# Mutating a nanobody against a DUF4625 domain-containing protein

The starting design is a 114-residue nanobody (VHH) that sits against the β-strands of its target, a DUF4625 domain-containing protein from the Bacteroidota/Chlorobiota group. Every complex described here is a computed model, and every binding outcome is a prediction rather than a measurement.

Target sequence: MKKPLSFIFLFASLVFLAGCSEEERVFEITKTEVFPMLIDSTTQQWEINIPIIVKGYSENRDGEQYVRKVMFKVELITPDGKKADTFEELDTATEEESKPDTKMDVQFYVQPADSGEYTAKISITDEFTKKTITKDQKFKVR

Starting nanobody: QVQLQESGGGLVQAGGSLRLSCAASGSKKYRNTMGWYRQAPGKQREFVAISTSKGPYVAGSVKGRFTISRDNAKNTVYLQMNSLEPEDTAVYYCNVFVGFRKYWGQGTQVTVSA

In silico complex, binder last:
């Protein structure tokens, strides 16, 4: 099977200042999307995949190593406004090199899927600074 | 990038057993859901089983005969296939959804003779 890859974004809009300054660090969600996937049509079992990429979190130094501590929380809200499920996972890691971003693959399972619009309420906290960023994503399963 | 390698397929008589393995490799470790699908000649690819954080899910047509399990330390998922029937003859594919896409293995042939 051959799968063509989308064109790489070729334009960089970064402005580098003379004197080797880097862009000011911004704690943000750089990419996230919702991918509902039917698992079993008989039972209407669905898997909802929500990858999240984050940059700008703190990296504390531990000797020559870099430590991050980032909490990922996602609440799944049904079309009628109820909390169906919650994902919580702490991304804590010690790395040999600074990492420009980190990611979390969030998954939910619903059976049967409600018709109508769900909301994924994303909250991401940098546990060193206690700053929280949020994003809501609306989607339909069926 | 994630690379998936299936193994353990082969020819078996009806009523027999096989155990399939799928090892995930690549530049990054993932704790994502891994699953098995199959495609018989002239048919659409169909769900067989997945291993999730909430437990295993198995298609109704193979429930009670197939069991999925996972070794997180090896990033490997297994499909134990018991009481095999000729209708189970197919290419079995491992998959995982990581980041923003699905990744598929090349598949392993399972052939069940009468």
């Amino acid at each position: 099977m051959k799968k063509p890859l989308s064109f790489i974004f070729l334009f960089a809009s970064l402005v580098f200042l003379a004197g080797c300054s880097e862009e000011e660090r911004v704690f943000e969600i750089t990419k996230t999307e919702v991918f509902p996937m039917l698992i079993d049509s008989t039972t209407q079992q669905w898997e909802i995949n929500i990858p999240i990429i984050v940059k700008g979190y703190s990296e504390n130094r531990d000797g020559e190593q870099y430590v991050r501590k980032v909490m990922f929380k996602v609440e799944l809200i049904t079309p009628d406004g109820k909390k169906a499920d919650t994902f919580e996972e702490l991304d804590t890691a010690t790395e040999e090199e600074s990492k420009p971003d980190t990611k979390m693959d969030v998954q939910f399972y619903v059976q049967p899927a409600d018709s109508g619009e769900y909301t994924a309420k994303i909250s991401i906290t940098d546990e060193f600074t206690k700053k929280t960023i949020t994003k809501d994503q609306k989607f339909k399963v069926r | 990038q994630v690379q998936l390698q299936e193994s353990g397929g082969g020819l078996v008589q009806a009523g027999g057993s096989l155990r399939l393995s799928c090892a995930a490799s690549g530049s990054k470790k993932y704790r994502n859901t891994m699953g098995w699908y199959r495609q018989a000649p002239g048919k659409q690819r169909e769900f067989v089983a997945i291993s999730t954080s909430k437990g295993p899910y198995v298609a109704g047509s193979v429930k009670g005969r197939f069991t999925i399990s996972r070794d997180n330390a090896k990033n490997t998922v297994y499909l134990q296939m018991n009481s095999l029937e000729p209708e189970d003859t197919a290419v079995y594919y491992c998959n995982v959804f990581v980041g923003f896409r699905k990744y598929w293995g090349q598949g392993t042939q399972v052939t069940v003779s009468a």

Numbering runs sequentially along each chain rather than following an antibody scheme. Residues belong to the nanobody unless identified as the target's.

CDR1 makes mostly polar contacts: Arg31 pairs with target Glu89, Asn32 hydrogen-bonds to target Asp105, and Thr33 to target Glu47, Gln107 and Tyr109. In CDR2, Lys54 pairs with target Asp85, while Ile50, Thr52 and Tyr57 rest against the strands, as does framework Phe47. CDR3 lays Phe97, Phe100 and Lys102 on a partly hydrophobic surface, and the Gly99 backbone bonds to target Asp105. This is the first working design.

## Step 1: Lys54 to Thr

Changing Lys54 to Thr in CDR2 is predicted to weaken binding. The short, neutral threonine touches target Asp85 but cannot form lysine's salt bridge. The pose also shifts: the Gly60 backbone gains a hydrogen bond to target Asp40, while Asn32 leaves target Asp105 and Thr33 loses its bond to target Glu47. The cost may lie in this rearrangement as much as in the missing charge. Lys54 stays.

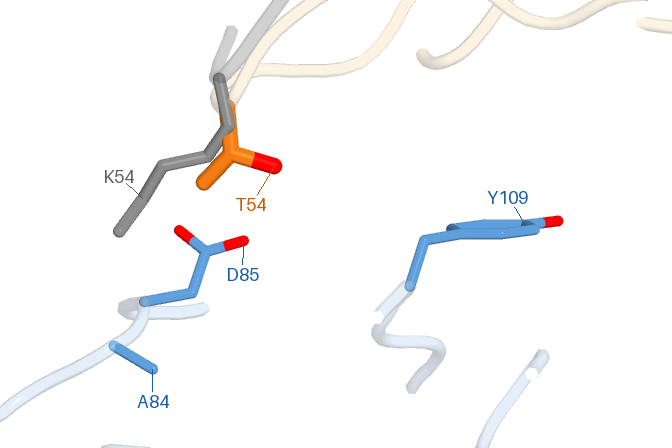
Lys54 to Thr near target Ala84, Asp85 and Tyr109, with the old binder laid onto the new pose, the old side chain gray, the new one orange and target residues blue. Here and below, any dashes link polar atoms that lie close in one sampled model; the description keeps to bonds found in a majority of the models.

## Step 2: Phe100 to Glu

With CDR3's Phe100 changed to Glu, predicted binding is far weaker. The phenylalanine ring lies against target Lys31, Thr32, Glu33, Phe35, Pro51 and Ile53, whereas the variant cannot be placed reliably. A carboxylate is probably a poor substitute for a broad ring on this largely nonpolar patch, and the mutation is dropped.

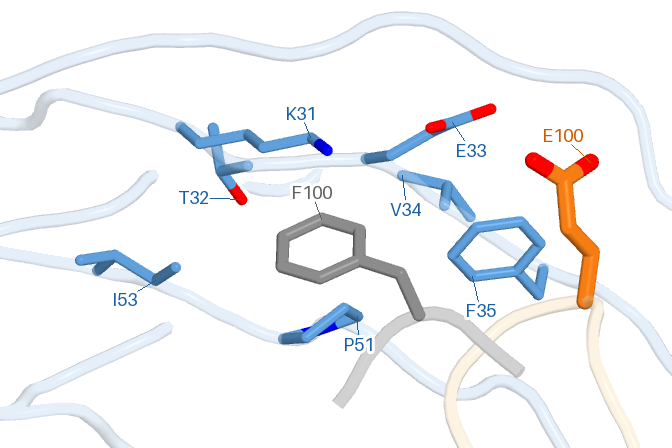
Phe100 to Glu, laid onto the earlier design's pose, with target residues including Glu33, Phe35, Pro51 and Ile53.

## Step 3: Phe100 to Asp

Mutating Phe100 to Asp is predicted to be strongly deleterious. Again the model settles on no convincing arrangement. Aspartate carries the same charge as glutamate and offers even less surface to replace the ring's packing. Phe100 remains.

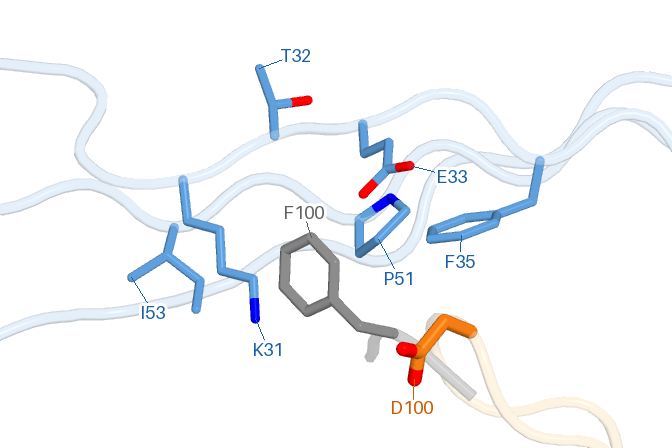
Phe100 to Asp beside target Lys31, Glu33, Phe35, Pro51 and Ile53.

## Step 4: Thr33 to Ile

In CDR1, Thr33 to Ile is predicted to be deleterious. Isoleucine rests against target Glu47 and Gln107 but has no hydroxyl, and the hydrogen bonds to those residues and to target Tyr109 disappear. Neighboring Asn32 also loses target Asp105. Tyr57 gains contact with target Tyr109, but added packing apparently cannot replace the polar network. Thr33 is retained.

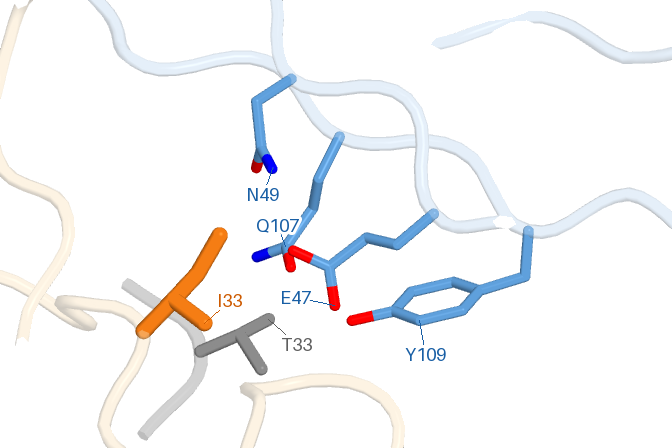
Thr33 to Ile among target Glu47, Asn49, Gln107 and Tyr109.

## Step 5: Phe100 to Pro

Replacing Phe100 with Pro is predicted to weaken binding greatly, and yields no trustworthy pose. Proline is uncharged, so the results at this position suggest a common cause beyond charge: loss of the aromatic ring that covers the patch around target Phe35. Proline may also distort the loop. The working design is unchanged.

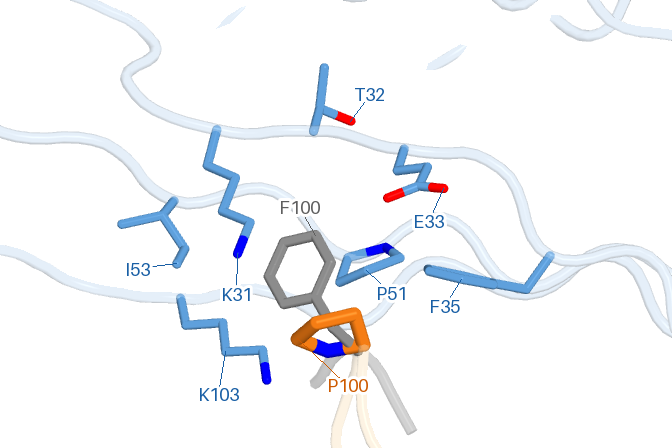
Phe100 to Pro near target Lys31, Phe35, Pro51, Ile53 and Lys103.

## Step 6: Gly55 to Glu

Changing Gly55 to Glu in CDR2 is predicted to be beneficial. Neither residue makes a persistent contact with the target, so no direct interaction explains the gain. Elsewhere, Thr33 now packs against target Tyr109 and Tyr57 hydrogen-bonds to target Thr43, perhaps because replacing a flexible glycine changes how the loop settles. Glu55 enters the working design.

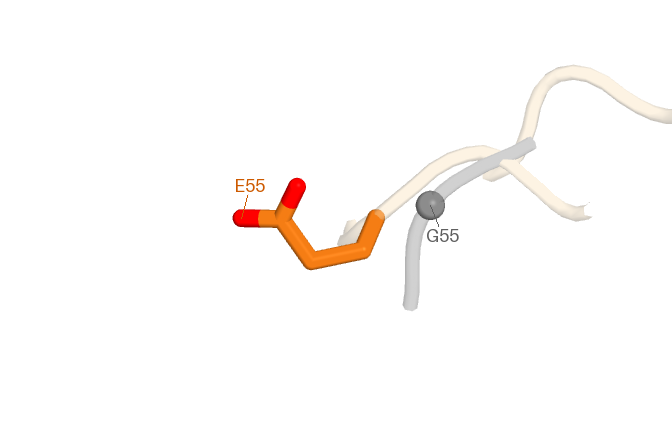
Gly55 to Glu, with no target residue near enough to be drawn.

## Step 7: Gly99 to Asp

Gly99 to Asp, in CDR3, is predicted to be neutral. Aspartate forms a salt bridge with target Lys103, but it approaches the like-charged target Asp105, and glycine's backbone bond to that residue is lost. Phe97 gains contact with target Pro51, and Lys102 pairs with target Glu47. Gains and penalties seem to cancel, and Gly99 stays.

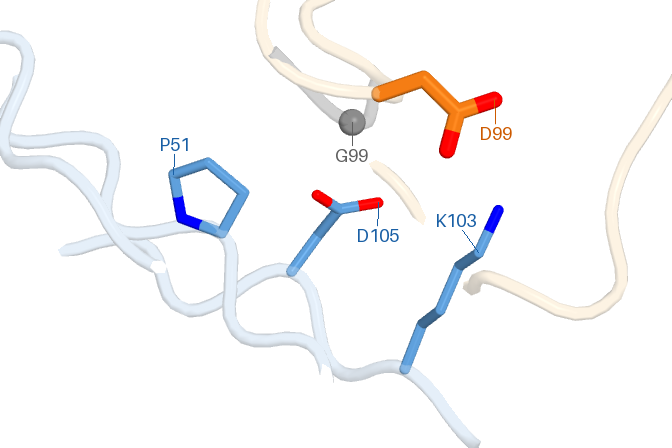
Gly99 to Asp near target Pro51, Lys103 and Asp105.

## Step 8: Lys102 to Arg

When CDR3's Lys102 becomes Arg, predicted binding is stronger. Arginine preserves lysine's packing against target Met37 and adds a salt bridge to target Glu47. Its longer reach and broad guanidinium group plausibly let it serve both neighbors at once, outweighing Phe97's lost contact with target Met37. Arg102 is carried forward alongside Glu55.

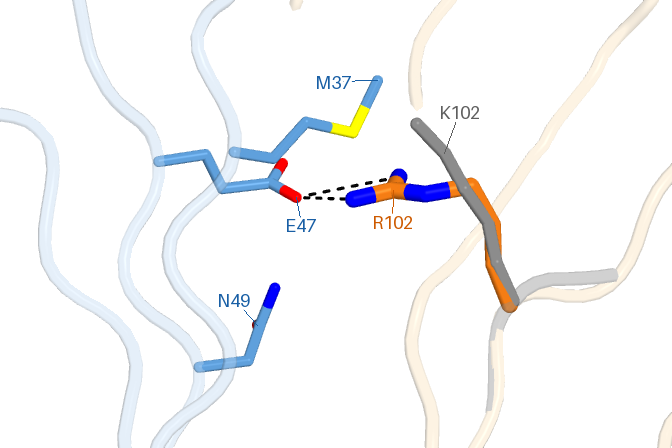
Lys102 to Arg beside target Met37, Glu47 and Asn49.

## Step 9: Gly99 to Asp

With Arg102 in place, Gly99 to Asp leaves predicted binding about the same. Aspartate packs and pairs with target Lys103, Phe97 reaches target Pro51, and this time the backbone bond to target Asp105 survives. The two aspartates remain close, however, and their repulsion may offset the salt bridge. The mutation is not adopted.

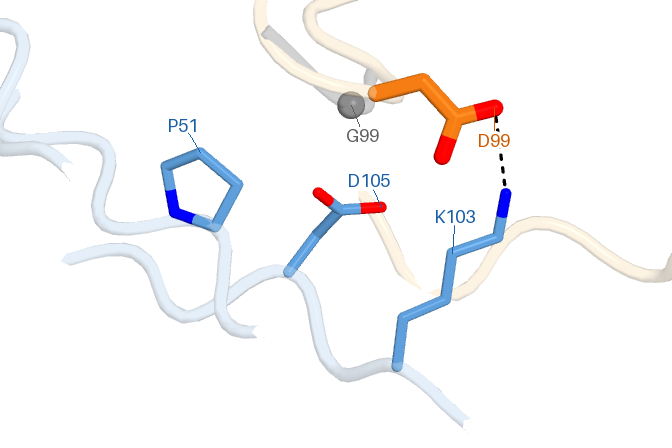
Gly99 to Asp with target Pro51, Lys103 and Asp105.

## Step 10: Thr33 to Ser

Mutating Thr33 to Ser is predicted to strengthen binding. Serine keeps the backbone bond to target Gln107 and the side-chain bonds to target Gln107 and Tyr109. Threonine's packing against target Tyr109 goes, and Tyr57 takes up contact with that ring. A smaller residue that retains the hydroxyl may simply fit better.

The gain comes although Tyr57 loses hydrogen bonds to target Asp40 and Thr43, and Lys54 loses its salt bridge to target Asp85. That bridge therefore appears dispensable in this setting. Ser33 joins the working design.

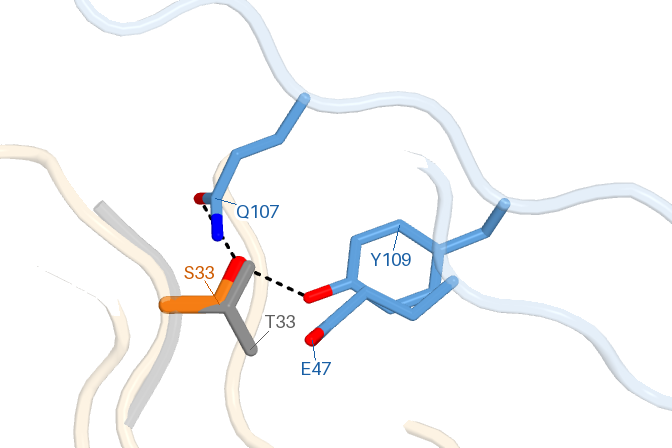
Thr33 to Ser among target Glu47, Gln107 and Tyr109.

## Step 11: Phe100 to Tyr

Phe100 to Tyr is predicted to be neutral. Tyrosine covers nearly the same patch, giving up target Thr32 but hydrogen-bonding to the backbone of target Lys31. Lys54 regains target Asp85, and Tyr57 trades target Tyr109 for target Asp40. The contrast with Glu, Asp and Pro suggests that the aromatic ring is what matters. Phe100 is kept.

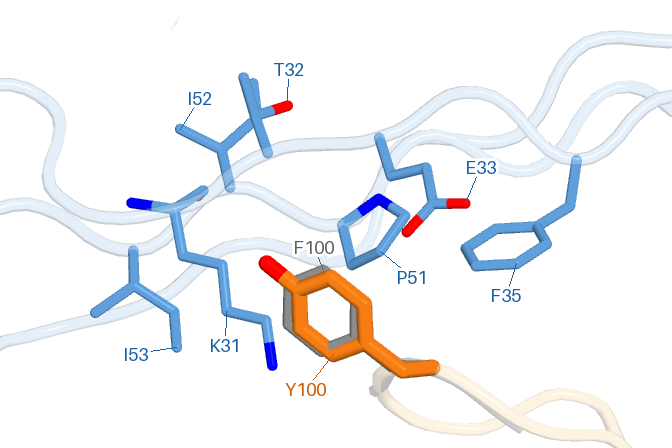
Phe100 to Tyr against target Lys31, Glu33, Phe35, Pro51 and Ile53.

## Step 12: Asn32 to Phe

Predicted binding is weaker after CDR1's Asn32 is changed to Phe. Asparagine packs against and hydrogen-bonds to target Asp105, whereas phenylalanine only grazes target Gln107. Tyr57 exchanges its packing on target Tyr109 for bonds to target Asp40 and Thr43. The ring seems to forfeit a polar partner without finding a nonpolar one, so Asn32 stays.

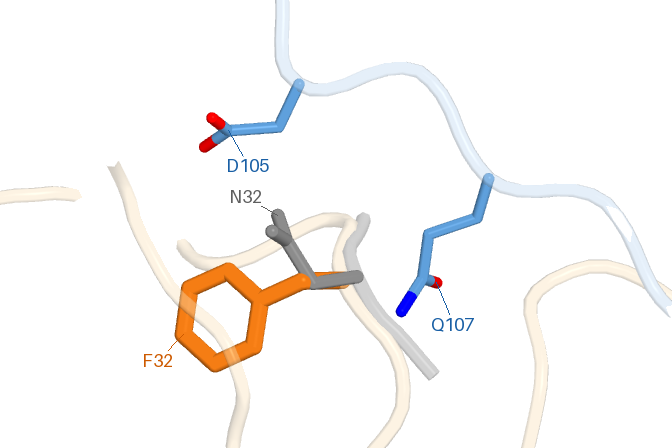
Asn32 to Phe near target Asp105 and Gln107.

## Step 13: Ser33 to His

Replacing Ser33 with His is predicted to be deleterious. Histidine keeps the bonds to target Gln107 and packs against it, but touches target Tyr109 without bonding to it. Asn32 loses its bond to target Asp105, and Arg102 its packing on target Met37. Like isoleucine, histidine may be too bulky for a site that suits a small hydroxyl residue. Ser33 remains.

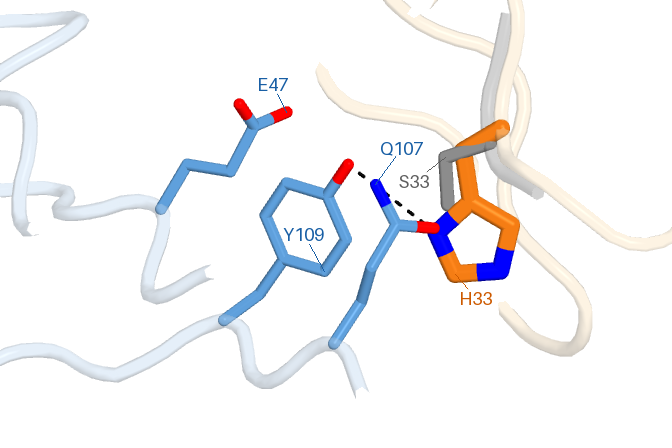
Ser33 to His beside target Glu47, Gln107 and Tyr109.

## Step 14: Val98 to Pro

In CDR3, Val98 to Pro is predicted to weaken binding. Both residues merely brush target Asp105, and Lys54 regains its salt bridge to target Asp85, so the contacts do not explain the decline. Proline restricts the backbone and removes its amide hydrogen, which could unsettle the loop. Val98 is retained.

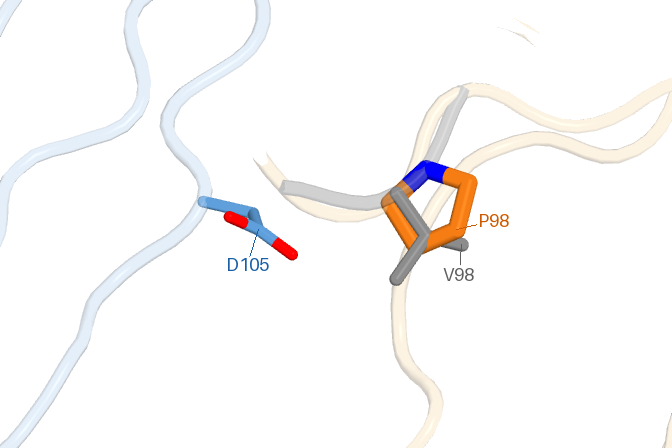
Val98 to Pro near target Asp105.

## Step 15: Gly99 to Asp

In the working design that carries Ser33, Gly99 to Asp is once more predicted to be neutral. The backbone bond to target Asp105 persists, aspartate pairs with target Lys103, and Phe97 gains target Pro51. The nearby negative charge of target Asp105 again probably cancels the benefit, and Gly99 stays.

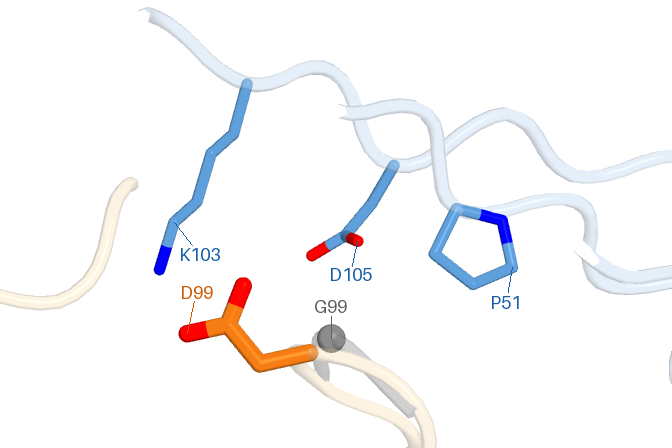
Gly99 to Asp alongside target Pro51, Lys103 and Asp105.

## The resulting design

The best design overall combines Thr33 to Ser, Gly55 to Glu and Lys102 to Arg. Its interface is modeled with confidence, and its predicted binding is far stronger than that of the starting nanobody.

Final sequence: QVQLQESGGGLVQAGGSLRLSCAASGSKKYRNSMGWYRQAPGKQREFVAISTSKEPYVAGSVKGRFTISRDNAKNTVYLQMNSLEPEDTAVYYCNVFVGFRRYWGQGTQVTVSA

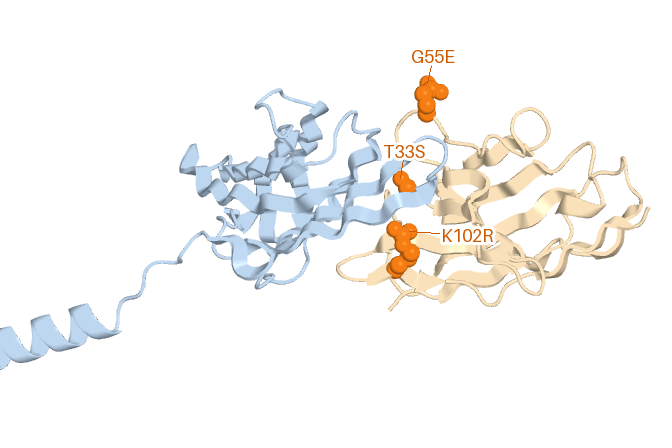
The whole final complex, with the target pale blue, the binder pale orange and the side chains that differ from the start shown as orange spheres.

## What this target wants from a binder

The predictions favor an aromatic ring, Phe or Tyr, at position 100, covering target Phe35, Pro51 and Ile53. In CDR1 they favor Asn32 facing target Asp105 and a small hydroxyl residue at 33, preferably Ser, bonding to target Gln107 and Tyr109. Position 102 does better with Arg, which spans target Met37 and Glu47. In CDR2, Lys is preferred to Thr at 54 and Glu to Gly at 55, although neither contacts the target in the final model. Arg31, Phe47, Ile50, Thr52, Tyr57 and Phe97 also form part of the interface, but their preferences are untested.

The models argue against acidic residues or proline at 100, bulkier side chains at 33, phenylalanine at 32 and proline at 98. Aspartate at 99 brings no predicted advantage over glycine, probably because reaching target Lys103 also means approaching target Asp105.